The target was the sulfur reduction protein DsrE from the Asgard group.

Target sequence: MEMERVLIIFRKGPYGHINSLEGIRIAQGLLVLDVEADAVFIDDGVFNLVKDQNPTGIGHHSVMGALEAMHRYDIPIFACKQSMQKRGLTIEDIDPALEVKVISLEELSDLLLQAEATIAL

Starting nanobody, numbered sequentially along the chain: QVQLVESGGGLVQAGGSLRLSCAASGFTGSILIMAWYRQAPGKEREWVAAILPRSGYIKYADSVKGRFTISRDNAKNTVYLQMNSLKPEDTAVYYCYVLSSSDYWGQGTQVTVSA

Modelled complex:
Amino acid sequence: MEMERVLIIFRKGPYGHINSLEGIRIAQGLLVLDVEADAVFIDDGVFNLVKDQNPTGIGHHSVMGALEAMHRYDIPIFACKQSMQKRGLTIEDIDPALEVKVISLEELSDLLLQAEATIAL
Amino acid sequence: QVQLVESGGGLVQAGGSLRLSCAASGFTGSILIMAWYRQAPGKEREWVAAILPRSGYIKYADSVKGRFTISRDNAKNTVYLQMNSLKPEDTAVYYCYVLSSSDYWGQGTQVTVSA
Repeated sequence: MEMERVLIIFRKGPYGHINSLEGIRIAQGLLVLDVEADAVFIDDGVFNLVKDQNPTGIGHHSVMGALEAMHRYDIPIFACKQSMQKRGLTIEDIDPALEVKVISLEELSDLLLQAEATIAL
Repeated sequence: QVQLVESGGGLVQAGGSLRLSCAASGFTGSILIMAWYRQAPGKEREWVAAILPRSGYIKYADSVKGRFTISRDNAKNTVYLQMNSLKPEDTAVYYCYVLSSSDYWGQGTQVTVSA
């Protein structure tokens, strides 16, 4: 019996940080319900994945901690390649500890087709 | 203040039905998950049914699938659990659960199913 999968779509950057934290909280809650979750970051959402490079400044540190927890619970983290390219981001900008998979639009379509439900933030 | 008020529990014979209600009030943040859990004597609390209001996604535990139905009334922030074809194994305290800015639990309502 295959586990049900839910795709959580993060469209807003760190300045909409409450929405990103809500999505992460949903993903963690789904695991308690024995539901697999995938997290995909598109559009401005890709900015949530950028390393915090200022050790003395305030960044999106609370979002990064939640992302690390999500990764530790084996929730896959995806980033849309086209969204990154449009925003001048490369894999070098992404926190390597998160093991983010950069995916094509075709791969994103596959995630959508496999999902039992989608939650767009 | 956040309040979760359960009702509808009671004593019923096997094969019977009960409908639980949970009225949710006082939330300032989004309601992310609404669920029913149950705890039988000497056992751990386990989830029974859940609904994600934003997407309408619903999941049931295998033990209740086909017998229980979760639903909600958006206008009243009320979640229901219709329990049909009840078995003695369904005897437990049933708790309403809401995930929002934090985890919130109701006080529980007793369901007892006699043979």

All structures and binding changes described here were computed rather than measured.

The first mutant carried L99M in CDR3, where leucine had rested against the target's R25. With L99M in place, predicted binding rose sharply. Methionine kept that contact, and the binder's D103 gained a salt bridge to the same arginine. The unbranched side chain may have let R25 settle within reach of the aspartate. This mutant became the running best.

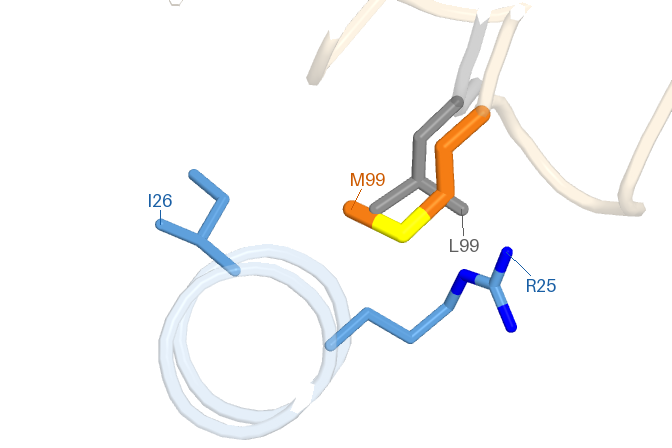
L99M beside target R25 and I26, with the old side chain in gray, the new one in orange and target residues in blue. Each close-up shows one of several predicted models, with close polar atoms joined by dashes; the description keeps to bonds found in a majority of the models.

D103E lengthened the CDR3 aspartate that paired with the target's R25. The change greatly weakened the predicted interaction and was dropped. No reliable pose emerged, but since the charge was unchanged, the salt bridge may have depended on the shorter reach of aspartate.

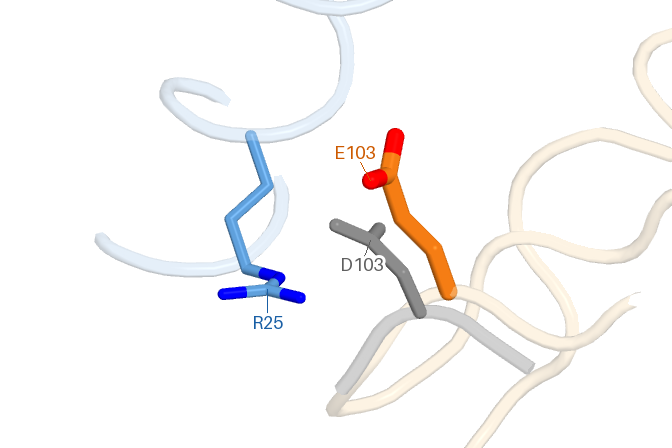
D103E beside target R25.

L32M replaced a CDR1 leucine lying against E22 and I26 on a target helix. Computationally, this mutant bound comparably to the running best. Methionine kept both contacts and also reached the target's R25, suggesting that a nonpolar side chain of similar size could do the same job. Leucine stayed.

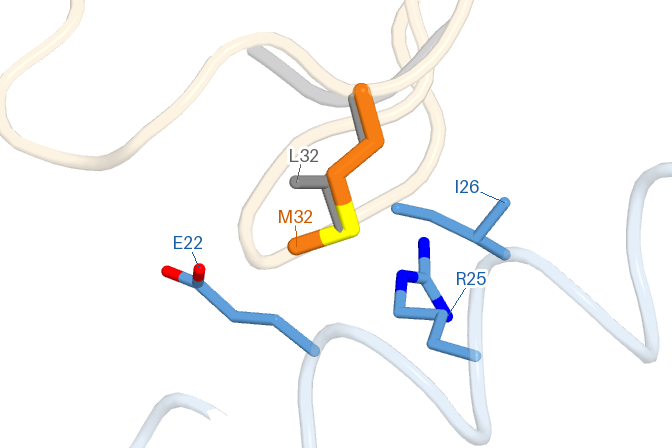
L32M with target E22, R25 and I26.

S30Q altered the CDR1 serine that hydrogen-bonded to the target's E22. Once the binder took on this change, its expected engagement was impaired. Glutamine still touched E22 but made no hydrogen bond, perhaps being too long to sit comfortably there. The change was set aside.

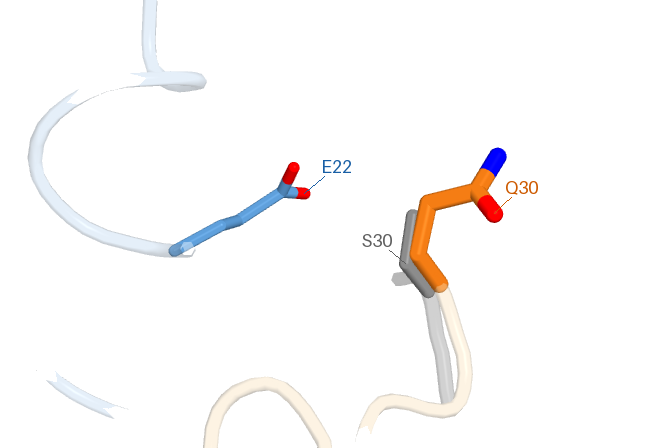
S30Q next to target E22.

Next came L32G, which removed the side chain touching the target's E22 and I26. It worsened modelled binding severely and was discarded. The complex could not be placed with confidence; lost nonpolar contact and a looser CDR1 were both plausible causes.

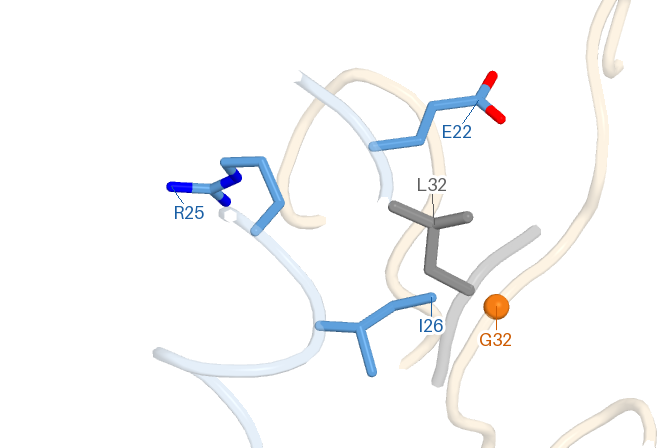
L32G with target E22, R25 and I26.

K59H changed a CDR2 lysine that touched the target's E4 and V35 and hydrogen-bonded to its backbone at L33 and D34. The predicted outcome was a gain of affinity. Histidine lost the bond to D34, kept the other contacts and also leaned on target L33, as the binder's I33 now did. Closer nonpolar contact around that leucine probably outweighed the lost bond. K59H joined L99M in the running best.

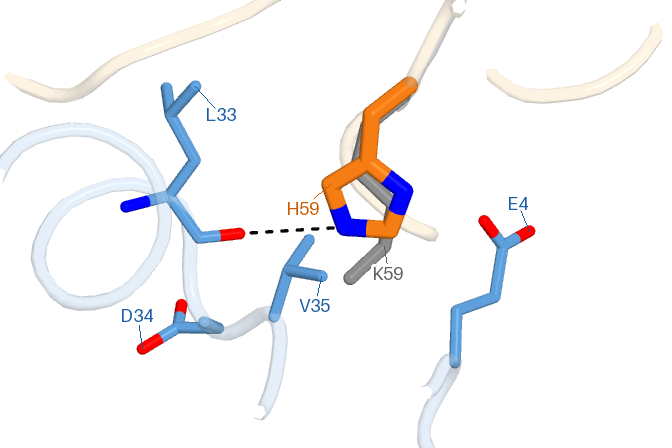
K59H among target E4, L33, D34 and V35.

L52I/P53I changed two CDR2 neighbours: the leucine touched the target's L30, while the proline had no lasting target contact. With the pair in place, predicted binding fell steeply. I52 still met L30, and I53 found no steady partner. The binder's H59 gained a hydrogen bond to target E4, but its I33 lost contact with target L33. Removing proline may have reshaped the loop, although the two effects could not be separated. The pair was dropped.

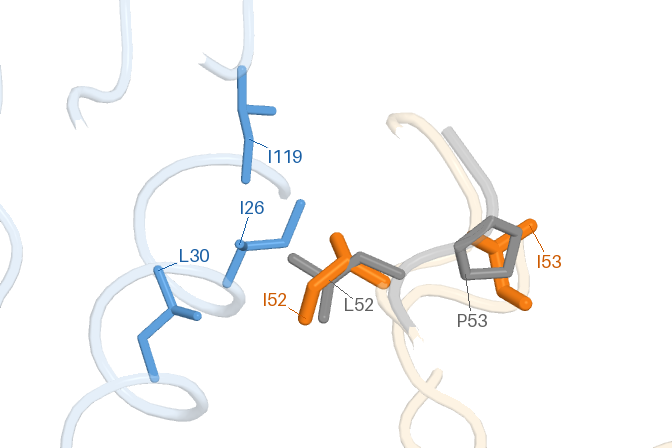
L52I/P53I near target I26, L30 and I119.

S30D/L52M replaced the serine bonded to the target's E22 and the leucine against its L30. Together they greatly weakened the computed interaction and were not kept. There was no dependable pose to interpret, and this mutant alone could not show which change was responsible.

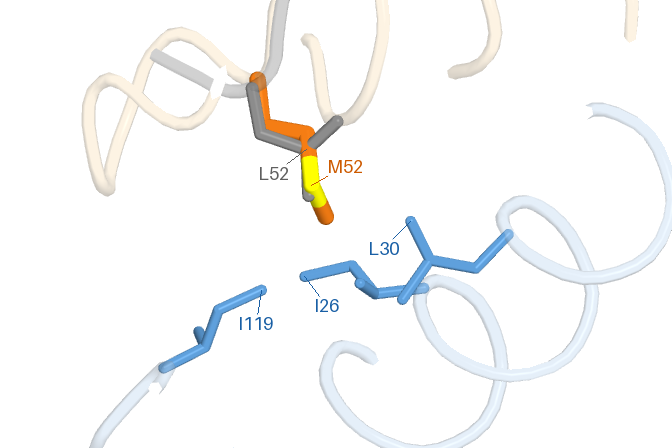
L52M near target I26, L30 and I119.

I33V/R54P shortened a CDR1 isoleucine touching the target's G29 and L33, and removed a CDR2 arginine that formed a salt bridge with target E22 and lay against L121. Computationally, the mutant bound far less favorably than the running best, which stood. Its placement was uncertain. Valine might have left a gap, or proline might have distorted CDR2.

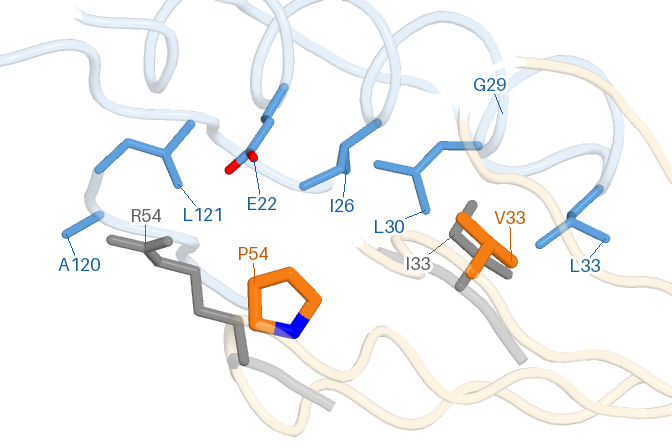
I33V/R54P with target residues including E22, G29, L33 and L121.

L32G was tried again, now alongside H59, in a design where the leucine touched the target's E22, R25 and I26. When the binder took on glycine, its expected engagement was badly impaired. Again no trustworthy pose resulted, supporting the idea that this position needed a side chain against the helix. Leucine was retained.

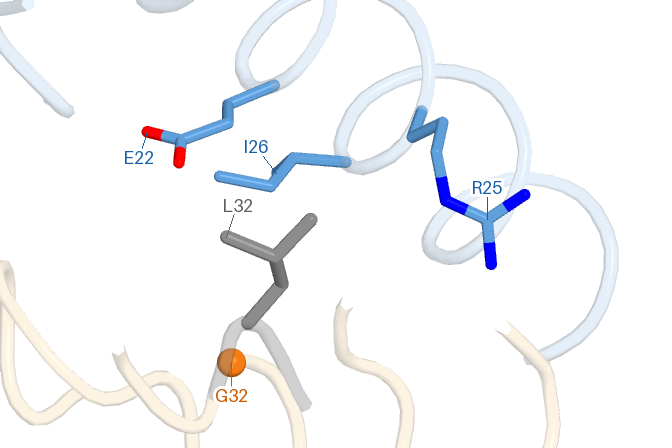
L32G laid onto the earlier design's pose, with target E22, R25 and I26.

Then came S30D alone, at the serine that hydrogen-bonded to the target's E22. It left modelled binding about level and was not adopted. Aspartate touched E22 without that bond and brought a like charge close to it. Since glutamine had fared worse, compactness may have mattered more here than the bond. The result also pointed to L52M, alone or in combination, as the problem in S30D/L52M.

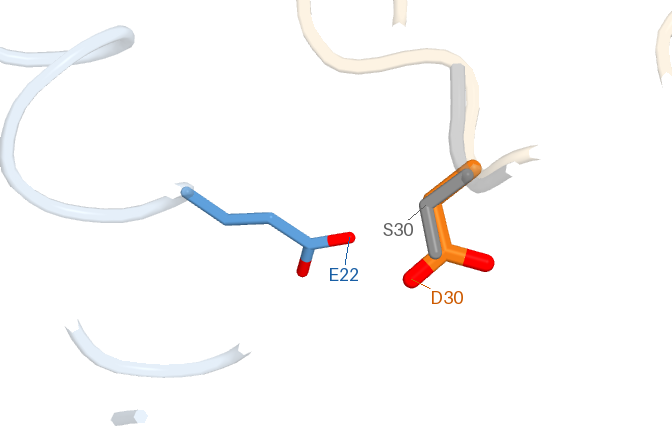
S30D next to target E22.

L52R put arginine in place of the leucine against the target's L30. The predicted outcome was a large loss of affinity, and the change was rejected. No convincing pose was found, but a long, charged side chain probably suited this nonpolar patch poorly.

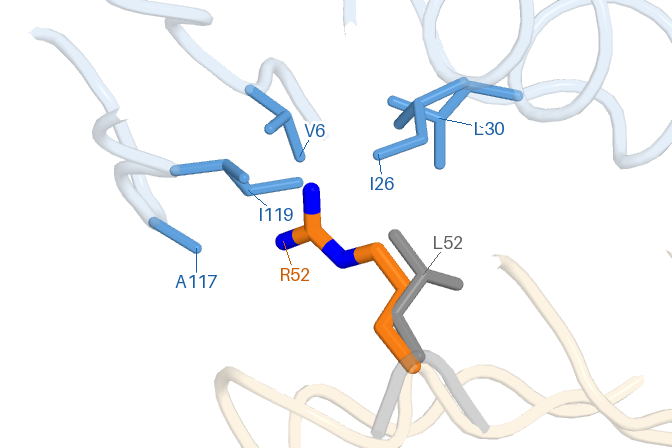
L52R laid onto the earlier design's pose, with target V6, I26, L30, A117 and I119.

L52I/R54I replaced that same leucine on target L30, along with the arginine that paired with target E22 and touched L121. With both isoleucines in place, predicted binding rose. I52 now reached the target's I26 and I119 as well as L30, and the binder's S55 also met I119. I54 only grazed target I26, I119, A120 and L121. CDR2 seemed to fit the nonpolar surface between helix and strand more closely, offsetting the lost salt bridge. I52 had not made these extra contacts in L52I/P53I, so its surroundings probably mattered, and neither change could take sole credit. Both entered the running best.

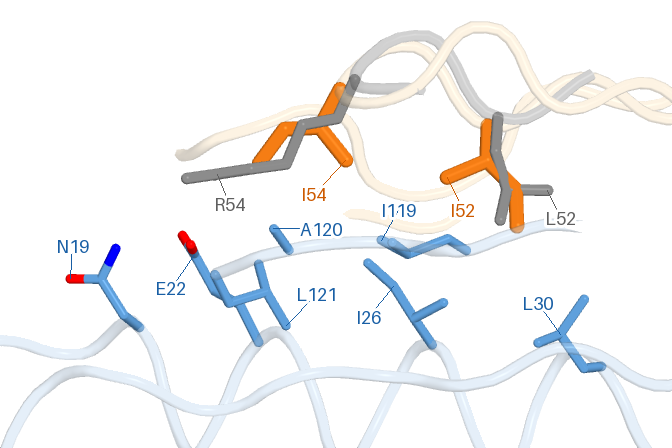
L52I/R54I with target residues including E22, I26, L30, I119 and L121.

G29S added a side chain to a glycine in the binder's CDR1 that had no consistent target contact. It left the predicted interaction essentially alone. Serine found no steady partner either, which likely explained the tolerance, although the binder's M99 picked up a contact with target I26. Glycine stayed.

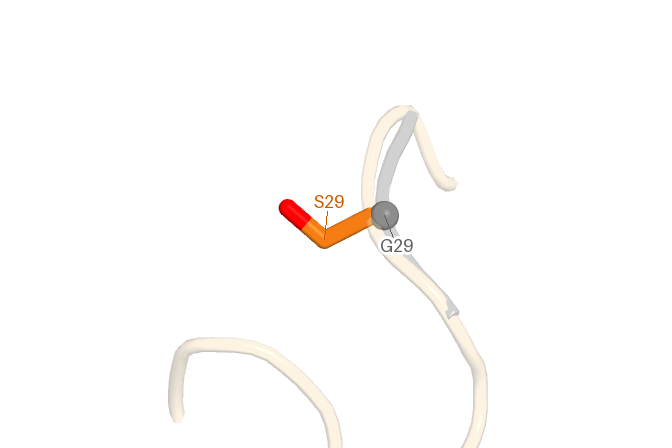
The binder's G29S, with no target residue close enough to be drawn.

L32Y/Y57R changed the leucine on the target's E22, R25 and I26, and a CDR2 tyrosine that hydrogen-bonded to target E4 while covering V6, L30, V35 and A117. Computationally, this mutant bound much less favorably than the running best and was dropped. Without a reliable pose, the cause stayed open: tyrosine may have crowded the helix, or arginine may have been a poor substitute for the ring on a nonpolar surface.

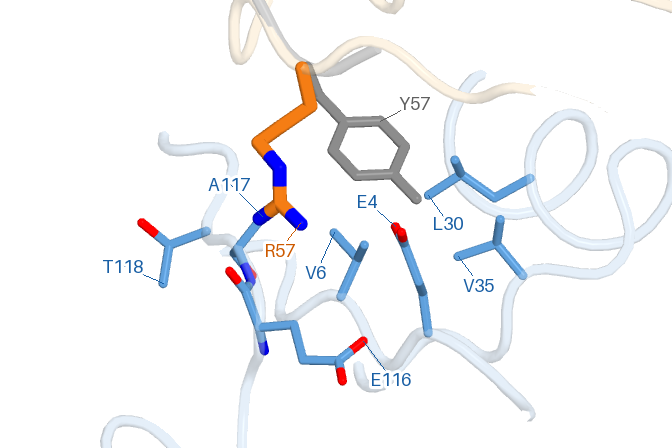
Y57R laid onto the earlier design's pose, with target residues including E4, V6, L30, V35 and A117.

S101A removed the hydroxyl from a CDR3 serine that only brushed the target's R25. When the binder took on alanine, its expected engagement was preserved. The contact remained just as light, so the hydroxyl apparently contributed little. The change was not carried forward.

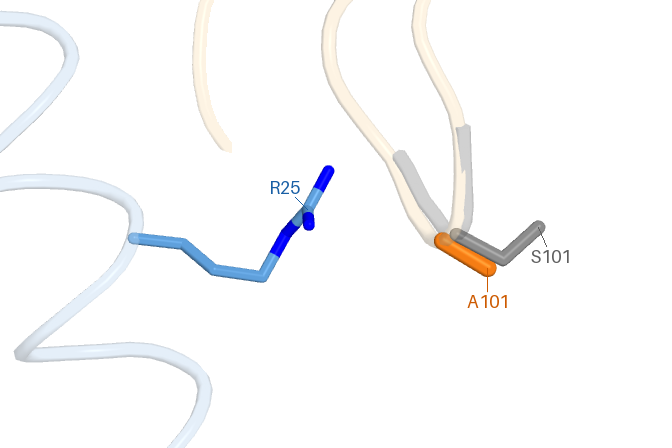
S101A beside target R25.

Next was M99E, at the methionine resting on the target's R25. It worsened modelled binding, even though glutamate kept the contact and added a salt bridge to R25. The contacts did not explain the loss. Possibly the cost of shielding a charge from water, or repulsion from the binder's D103, outweighed the new pairing. Methionine remained.

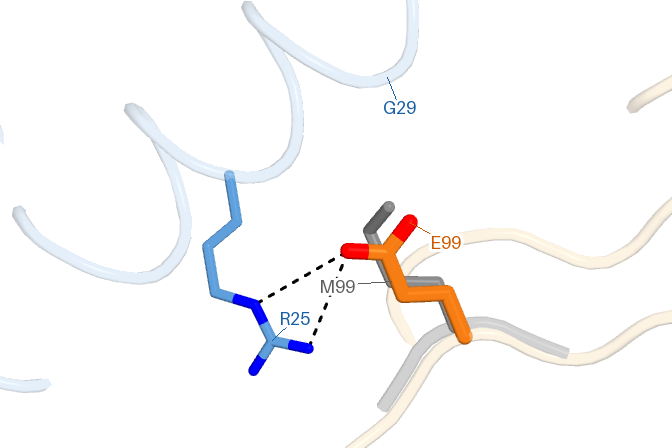
M99E with target R25 and G29.

Y57W enlarged the ring that covered the target's V6, L30, V35 and A117 and whose hydroxyl bonded to its E4. The predicted outcome was a loss of affinity. Tryptophan kept the nonpolar contacts but not the hydrogen bond. The binder's S55 also lost touch with target I119, while its M99 gained contact with target I26. The missing hydroxyl and a nudge to CDR2 from the larger ring were plausible reasons. Tyrosine was kept.

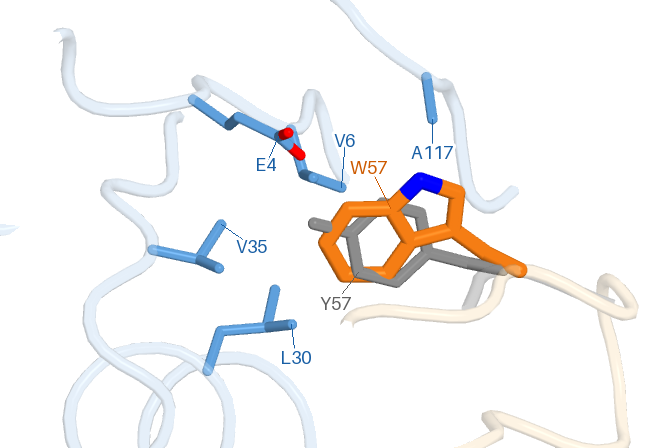
Y57W among target E4, V6, L30, V35 and A117.

The best design overall carried L52I/R54I/K59H/L99M. It was predicted to bind far better than the starting nanobody, with a confidently modelled interface.

Final sequence: QVQLVESGGGLVQAGGSLRLSCAASGFTGSILIMAWYRQAPGKEREWVAAIIPISGYIHYADSVKGRFTISRDNAKNTVYLQMNSLKPEDTAVYYCYVMSSSDYWGQGTQVTVSA

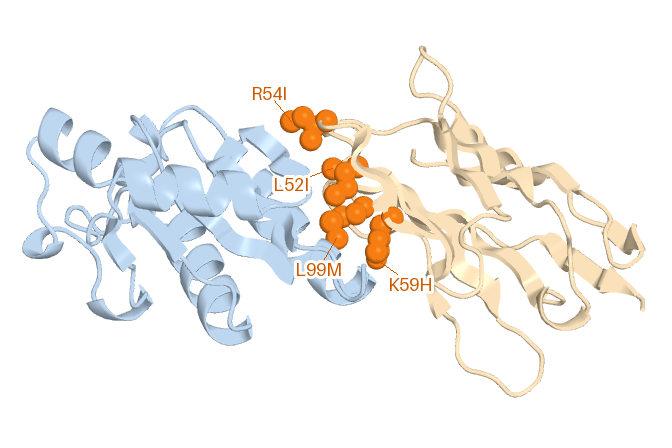
The whole final complex, with the target in pale blue, the binder in pale orange and the side chains that differ from the start as orange spheres.

The predictions favored a binder that covered the target's nonpolar helix face and neighbouring strands, with polar contacts around them. In CDR2, that meant isoleucine at 52, introduced together with I54, against target I26, L30 and I119. It also meant tyrosine at 57, to cover target V6, L30, V35 and A117 while bonding to E4, and histidine at 59 against target L33 and V35. The binder's framework residues W47 and A50, never varied, also met target L33, and W47 hydrogen-bonded to D34.

In CDR1, the predictions favored leucine or methionine at 32 and a short side chain at 30 beside target E22, with the binder's I33 left on target G29. CDR3 did best surrounding target R25 with methionine at 99, the backbone of S100 and aspartate at 103. Binder positions 29 and 101 tolerated the small changes tried.

The single changes predicted to hurt were glutamine at 30, glycine at 32, arginine at 52, tryptophan at 57 and glutamate at 99 or 103. L32Y, I33V, L52M, P53I, R54P and Y57R appeared only in unfavorable pairs and remained suspect. An added salt bridge was no guarantee of better predicted binding, and both gains in CDR2 gave up a polar contact while extending nonpolar contact.